Interviewer: What is the starting design, and how does it sit on its target, a bacterial molybdopterin synthase sulfur carrier subunit?
The target sequence: MAHVTITAALARYTNGKTQFEYPNVATIKQLIRAFSEEFPEIKPHLEEGAAYAIDGQLFQESLLEPIQPDSEVHILPQLAGG
The starting minibinder, 67 residues: SLQFVRKAARIFADYGRKIERARRRARREGASEGEVNRRVAEALDFAVTTLTEFMPKVVKFRLEREQ

Structure prediction before any mutation:
Amino acid sequence: MAHVTITAALARYTNGKTQFEYPNVATIKQLIRAFSEEFPEIKPHLEEGAAYAIDGQLFQESLLEPIQPDSEVHILPQLAGG
Amino acid sequence: SLQFVRKAARIFADYGRKIERARRRARREGASEGEVNRRVAEALDFAVTTLTEFMPKVVKFRLEREQ
Repeated sequence: MAHVTITAALARYTNGKTQFEYPNVATIKQLIRAFSEEFPEIKPHLEEGAAYAIDGQLFQESLLEPIQPDSEVHILPQLAGG
Repeated sequence: SLQFVRKAARIFADYGRKIERARRRARREGASEGEVNRRVAEALDFAVTTLTEFMPKVVKFRLEREQ
């Protein structure tokens, strides 16, 4: 299970929940897809310009980064346009 | 590490670019100087608050796991 943590800024799209687990995700792209399918309103905040910490390493705009079955992933939302 | 610092700095710069873009958009839409300043302050507050929550958690993870 990949373990996902979001900032409080995104919690209004997830009913206040900030920690999540997703099975069978091998890349950041798969993780974002699974997360966005569960919480569709969060999708605009994750698609472009969002940053990720995967097991303490920072990535931005790189959706093919691999994740391990029990990786800790932190999501930094981008400033929404609009 | 140097790579981590460079990536963190890029994230900060990206926020700055988005705030400046929002400032320019507000001026093009005819917003008053006060309105522009208010919108910039709100965007800056979002960036500072979000980064202040995010970055320490990542740094703590690195210090506890990468030795």

Designer: Two binder helices lie against the target's strands and loops. The first meets the target around Leu58, Gln60 and Gln78, while the second runs from target Leu79 past His74 to Asp55. Structures and effects on binding are all computed, not measured. Each trial alters the working design, meaning the best binder so far.

Interviewer: The first trial takes the binder's Phe46 to Glu. The ring rests on target Ala9 and Leu79.

Designer: That is predicted to diminish binding sharply, and no reliable pose emerges. A carboxylate is probably a poor partner for those nonpolar side chains.

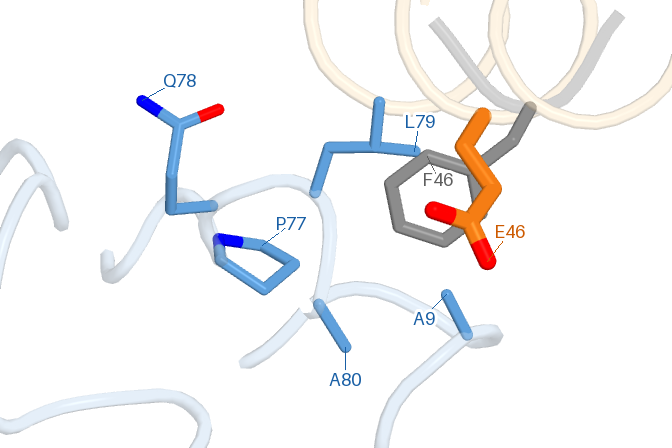
Phe46 to Glu, overlaid on the earlier pose near target Ala9 and Leu79, with the old side chain gray, the new orange and target residues blue. Dashes in these pictures mark polar contacts in a single prediction; the text follows the consensus of the predictions, so the two can differ.

Interviewer: What about Ile11 to Met with Lys57 to Glu? Ile11 touches target Ala51 and Leu58, and Lys57 lies against target His74.

Designer: The variant is a much poorer predicted binder, with no trustworthy placement. Either the more flexible methionine or the charge reversal could be responsible.

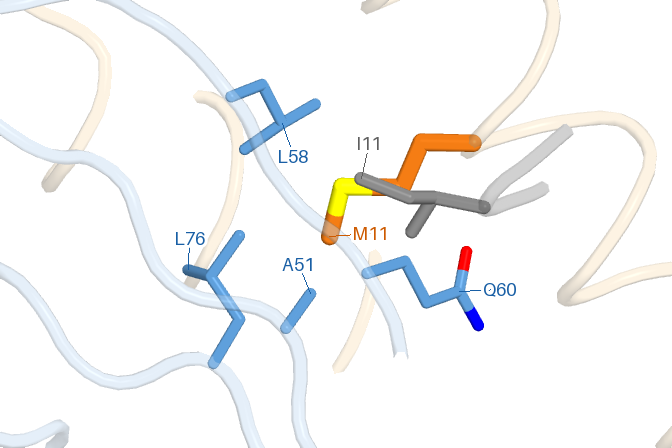
Ile11 to Met, with target Ala51 and Leu58.

Interviewer: Suppose we change Phe46 to His and Phe61 to His. Phe46 meets target Ala9 and Leu79, while Phe61 covers target Asp55, Gly56 and Glu72.

Designer: The pair badly underperforms in silico, and its position is uncertain. Histidine keeps a ring, but perhaps too polar a ring for one or both sites.

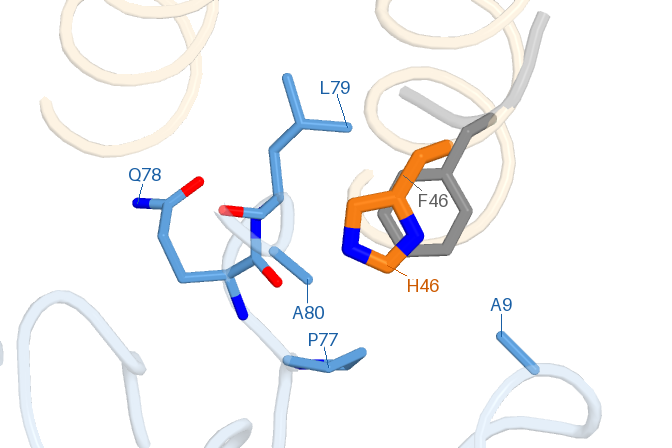
Phe46 to His, overlaid on the earlier pose near target Ala9 and Leu79.

Interviewer: And Phe4 to Leu, at target Leu58, together with Phe61 to Asn, at target Asp55, Gly56 and Glu72?

Designer: They are predicted to destabilize the complex severely, leaving no dependable pose. Both replacements remove aromatic surface, though their effects can't be separated.

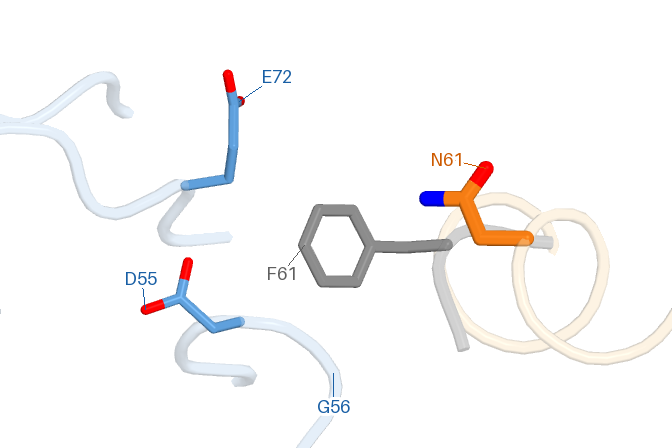
Phe61 to Asn, overlaid on the earlier pose near target Asp55, Gly56 and Glu72.

Interviewer: Arg62 leans on target Gly56 and hydrogen bonds to its backbone. What does Arg62 to Ser do?

Designer: It makes a poorer predicted binder, without a convincing pose. Serine is presumably too short to reach that loop.

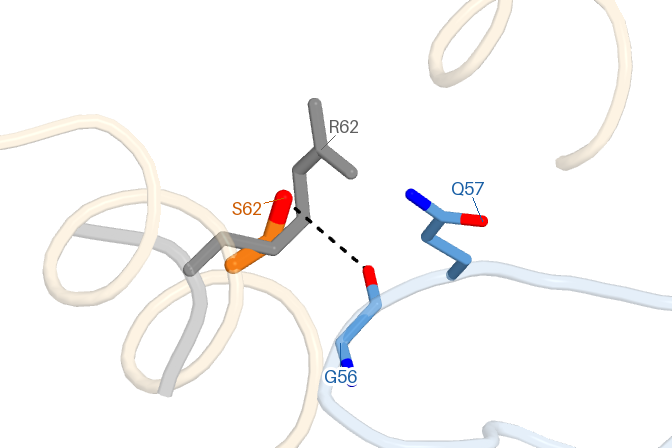
Arg62 to Ser, with target Gly56 and Gln57.

Interviewer: Take Ile19 to Asn with Phe61 to His. Ile19 only grazes target Leu79, and Phe61 sits over target Asp55, Gly56 and Glu72.

Designer: Predicted binding falls steeply, and the placement is unresolved. His61 may be unwelcome, but Asn19 could also disturb packing between the binder's helices.

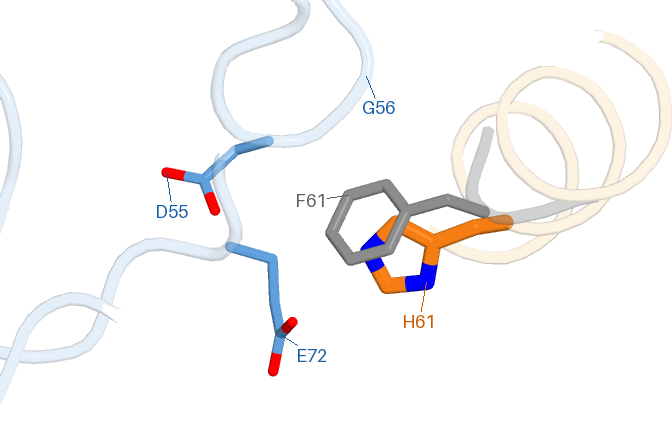
Phe61 to His, overlaid on the earlier pose near target Asp55, Gly56 and Glu72.

Interviewer: How does Lys57 to Ile fare, given the lysine's contact with target His74?

Designer: It underperforms in silico, with no firm pose. A long, flexible, positive side chain may suit this spot better than a branched hydrocarbon.

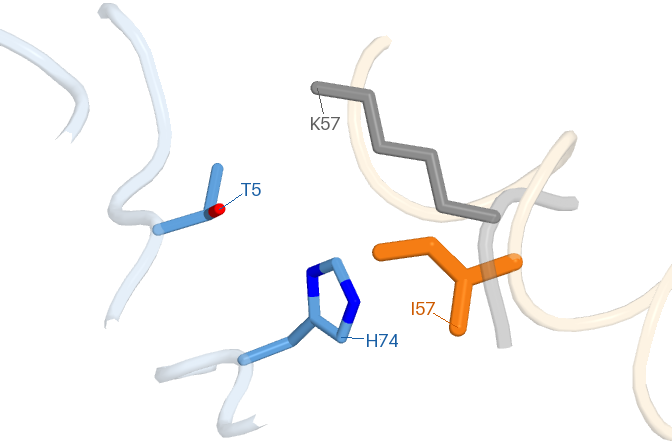
Lys57 to Ile, with target Thr5 and His74.

Interviewer: Now Lys7 to Asp and Thr50 to Asn. Lys7 touches target Leu58 and hydrogen bonds to its backbone, while Thr50 contacts target Thr7, Leu76 and Pro77.

Designer: Together they are predicted to boost binding, and both enter the working design. Asp7 still touches Leu58, without the hydrogen bond. Asn50 keeps its Thr7 and Pro77 contacts and adds a hydrogen bond to Thr7, although binder Phe46 loses target Ala9. The new bond may help, but neither replacement is tested alone.

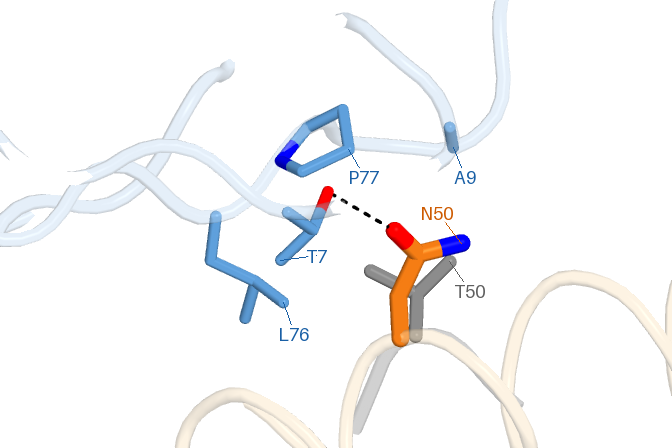
Thr50 to Asn, with target Thr7, Leu76 and Pro77.

Interviewer: What of Lys18 to Arg with Phe54 to Leu? Lys18 lies along target Gln78 and Leu79, and Phe54 spans target Ala53, Leu58, His74, Ile75 and Leu76.

Designer: This is a far poorer predicted binder that finds no credible pose. Leucine may underfill the broad site beneath the ring, though the arginine could contribute too.

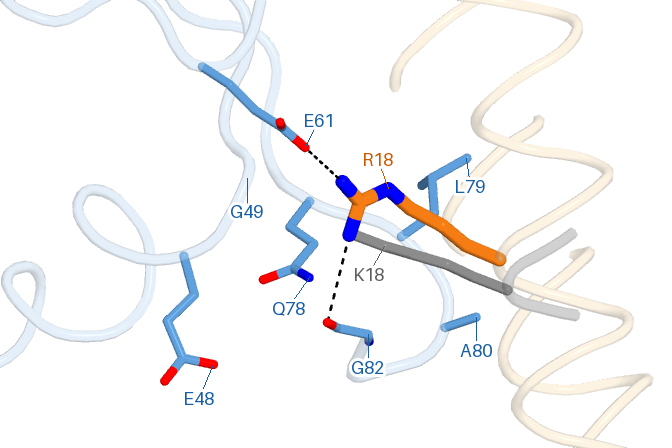
Lys18 to Arg, with target Gln78 and Leu79.

Interviewer: And Phe61 to Ile by itself, over target Asp55, Gly56 and Glu72?

Designer: Predicted binding is about unchanged, so the working design keeps Phe61. Isoleucine holds Asp55 and Gly56 but loses Glu72. Binder Arg65 gains a salt bridge to Asp55, while binder Asp14 loses its hydrogen bond to target Gln78. These changes may cancel, and the ring seems dispensable.

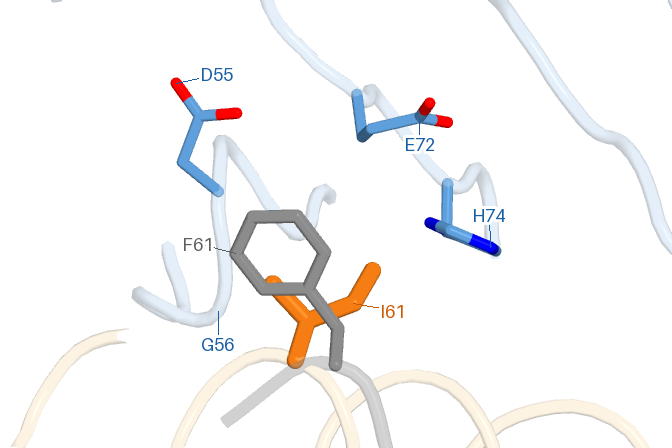
Phe61 to Ile, with target Asp55, Gly56 and Glu72.

Interviewer: Arg21 touches Gly82 at the target's tail. What happens with Arg21 to Gln?

Designer: It outperforms the working design in silico and is carried forward. Gln21 makes no lasting target contact. Binder Phe46 regains target Ala9, while Asp14's bond to target Gln78 and Asn50's packing against target Thr7 disappear. The contacts don't clearly explain the gain.

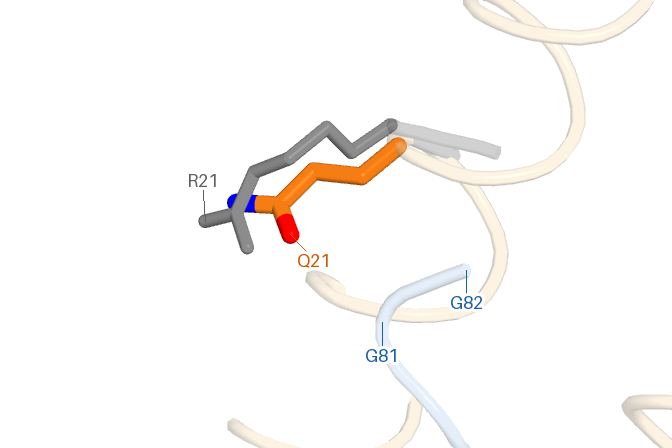
Arg21 to Gln, with target Gly81 and Gly82.

Interviewer: Consider Asp7 to Phe, beside target Leu58, with Lys18 to Arg, beside target Gln78 and Leu79.

Designer: That is predicted to destabilize the complex greatly, and no pose can be trusted. Arg18 has now appeared in two weakened variants, but always with a partner, and Phe7 might simply be too bulky.

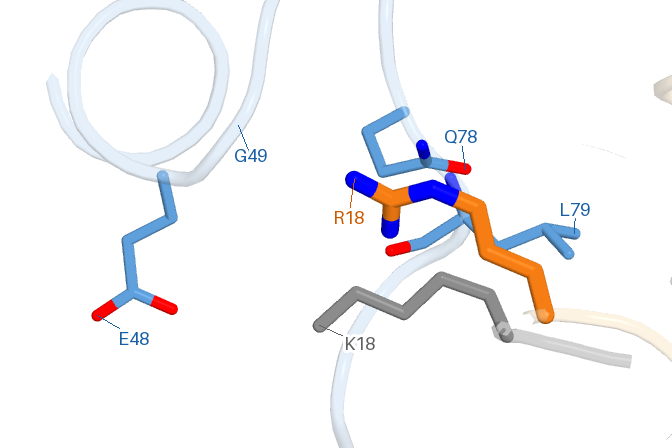
Lys18 to Arg, overlaid on the earlier pose near target Gln78 and Leu79.

Interviewer: How about Arg10 to Glu with Phe61 to Ala? Arg10 just brushes target Gln60, and Phe61 covers target Asp55, Gly56 and Glu72.

Designer: They are predicted to diminish binding greatly. Glu10 still brushes Gln60, and Ala61 hardly reaches Gly56 and Glu72. Despite some new packing elsewhere, the first helix loses contacts with target Gln60 and Gln78, and binder Asp14 comes near the like charge of target Glu61. Lost bulk and added negative charge are both plausible causes.

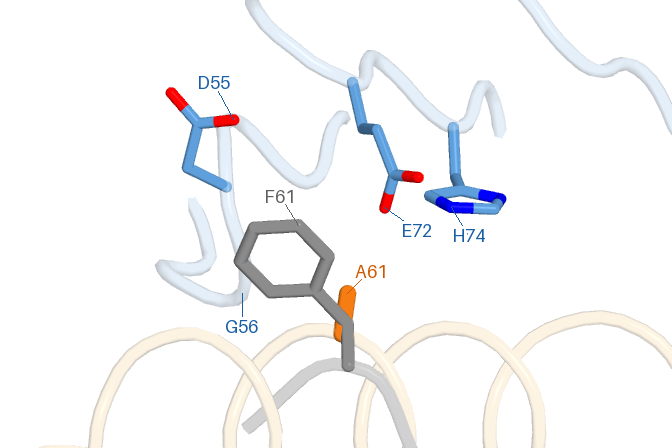
Phe61 to Ala, with target Asp55, Gly56 and Glu72.

Interviewer: Then Ala43 to Gly with Phe61 to Ile? Ala43 rests on target Leu79, and Phe61 on target Asp55, Gly56 and Glu72.

Designer: The combination is predicted to stabilize the complex and becomes the working design. Gly43 scarcely meets Leu79, Ile61 keeps the ring's partners, and binder Arg65 again forms a salt bridge with Asp55. Ile61 alone was neutral, so glycine may help by making room, but that comparison predates Gln21.

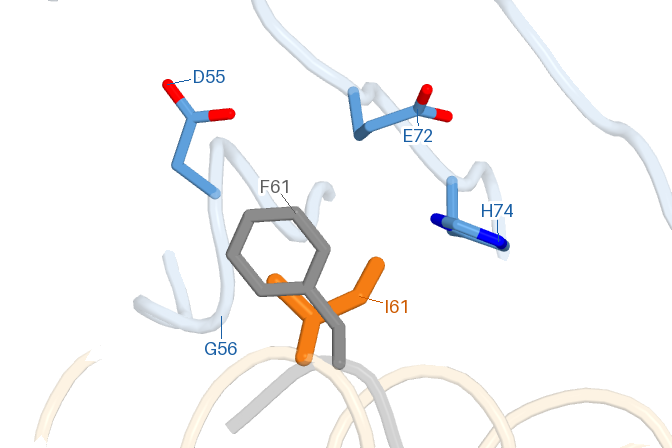
Phe61 to Ile, with target Asp55, Gly56 and Glu72.

Interviewer: What about Arg10 to Tyr, where the arginine only skims target Gln60?

Designer: It is a much poorer predicted binder. Tyrosine does pack against Gln60, and binder Leu51 gains target Leu76. However, the binder's Ile11, Tyr15 and Ile19 lose target Gln60, Gln78 and Leu79, respectively. The ring may shift the first helix, or the positive charge may be missed.

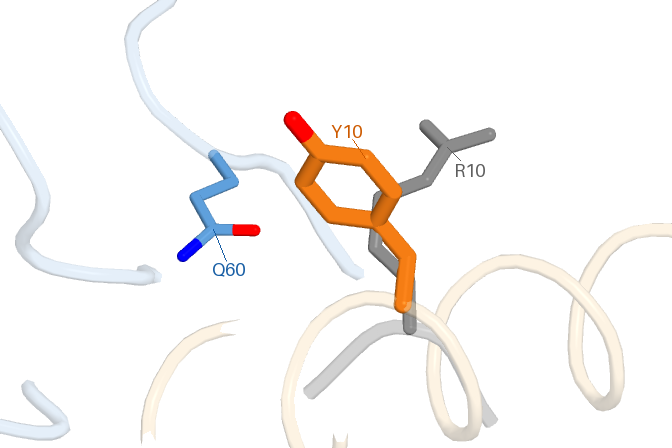
Arg10 to Tyr, with target Gln60.

Interviewer: Suppose we pair Ile11 to Trp with Lys57 to Glu. Ile11 now contacts target Ala51, Leu58 and Gln60, and Lys57 meets target His74.

Designer: The variant underperforms heavily in silico, with no settled placement. Tryptophan could crowd the site, but Glu57 also accompanied Met11, so the charge reversal remains a suspect.

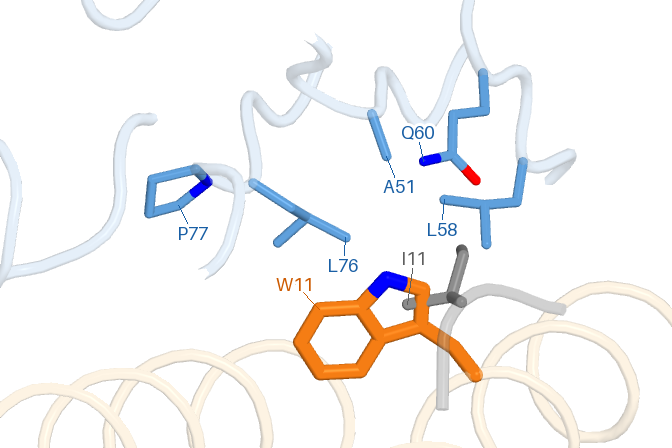
Ile11 to Trp, with target Ala51, Leu58 and Gln60.

Interviewer: Glu53 touches target Thr7 and hydrogen bonds to the backbone of target Ala8. And Glu53 to Leu?

Designer: It is predicted to diminish binding drastically, leaving the pose in doubt. Leucine's side chain cannot accept that hydrogen bond, which likely anchors the second helix.

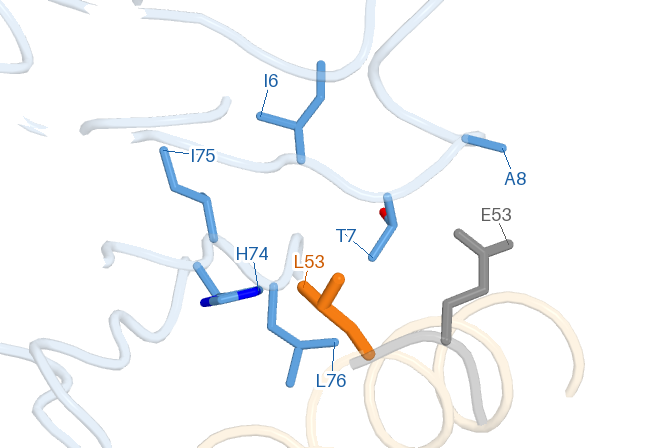
Glu53 to Leu, overlaid on the earlier pose near target Thr7 and Ala8.

Interviewer: The binder's own Ala8 has only a glancing contact with target Leu58. What does Ala8 to Pro do?

Designer: It is predicted to destabilize the complex strongly. Proline packs against Leu58, but binder Ile11 loses target Gln60 and binder Val58 loses target His74. Lacking a backbone amide hydrogen, proline probably distorts the helix.

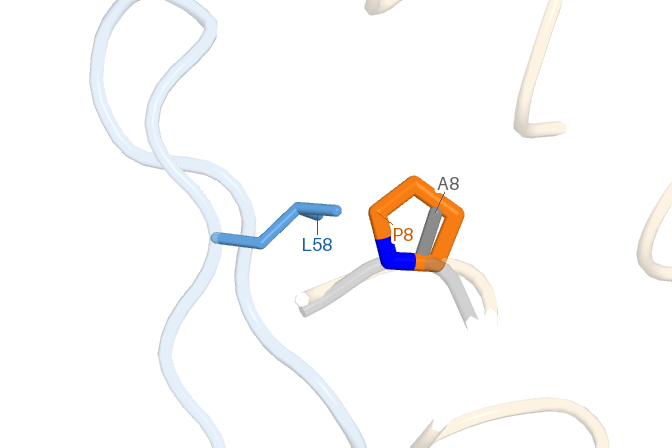
Ala8 to Pro, with target Leu58.

Interviewer: And Asp14 to Asn with Gly43 to Ile? Asp14 hydrogen bonds to target Gln60, while Gly43 barely reaches target Leu79.

Designer: The result is a far poorer predicted binder. Asn14 touches Gln60 without the bond, and Ile43 only grazes target Leu79 and Ala80. The second helix gains some packing, but the first loses contacts with target Gln60 and Gln78. Either the missing bond or the added bulk could shift the fit.

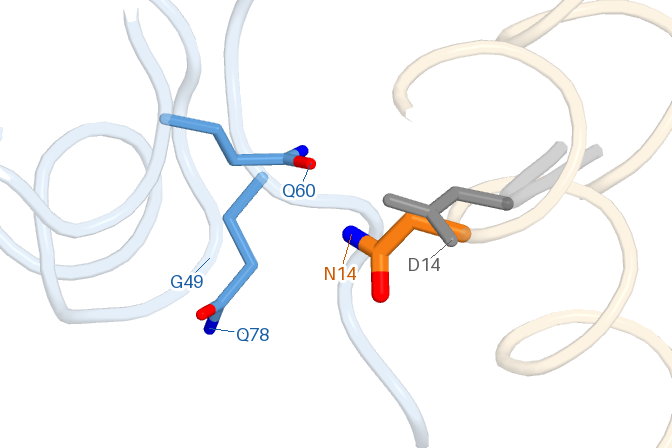
Asp14 to Asn, with target Gln60 and Gln78.

Interviewer: Which design comes out best overall?

Designer: The one carrying Lys7 to Asp, Arg21 to Gln, Ala43 to Gly, Thr50 to Asn and Phe61 to Ile. It is a far better predicted binder than the start, with a confidently modelled interface.
Its sequence: SLQFVRDAARIFADYGRKIEQARRRARREGASEGEVNRRVAEGLDFAVTNLTEFMPKVVKIRLEREQ

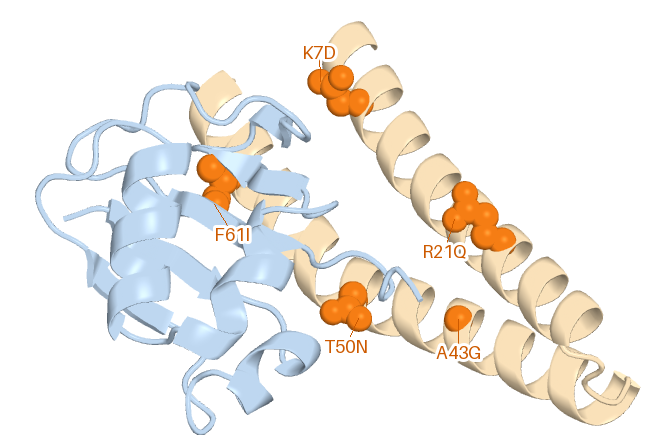
The whole final complex, with the target pale blue, the binder pale orange and side chains that differ from the start as orange spheres.

Interviewer: So what does this target want from a binder?

Designer: The predictions favor a nonpolar core: Phe46 against target Ala9 and Leu79, Phe54 over the strands around target Leu76, and Phe4 and Ile11 at target Leu58. Of these, only Phe46 is tested alone. At binder position 61, either phenylalanine or isoleucine can cover the target's Asp55 and Gly56.

Around that core, they favor polar partners. The binder's Glu53 bonds to the backbone of target Ala8, Asn50 to target Thr7, Asp14 to target Gln60 and Tyr15 to the backbone of target Pro77, while Arg65 pairs with target Asp55. The binder's Arg10, Lys57 and Arg62 seem worth keeping, glutamine is preferred to arginine at 21, and a small residue appears to suit 43.

They argue against an acid at binder position 46, a hydrocarbon at 53 or 57, tyrosine at 10 and proline at 8. Those last two each add a local contact while the wider interface loses others.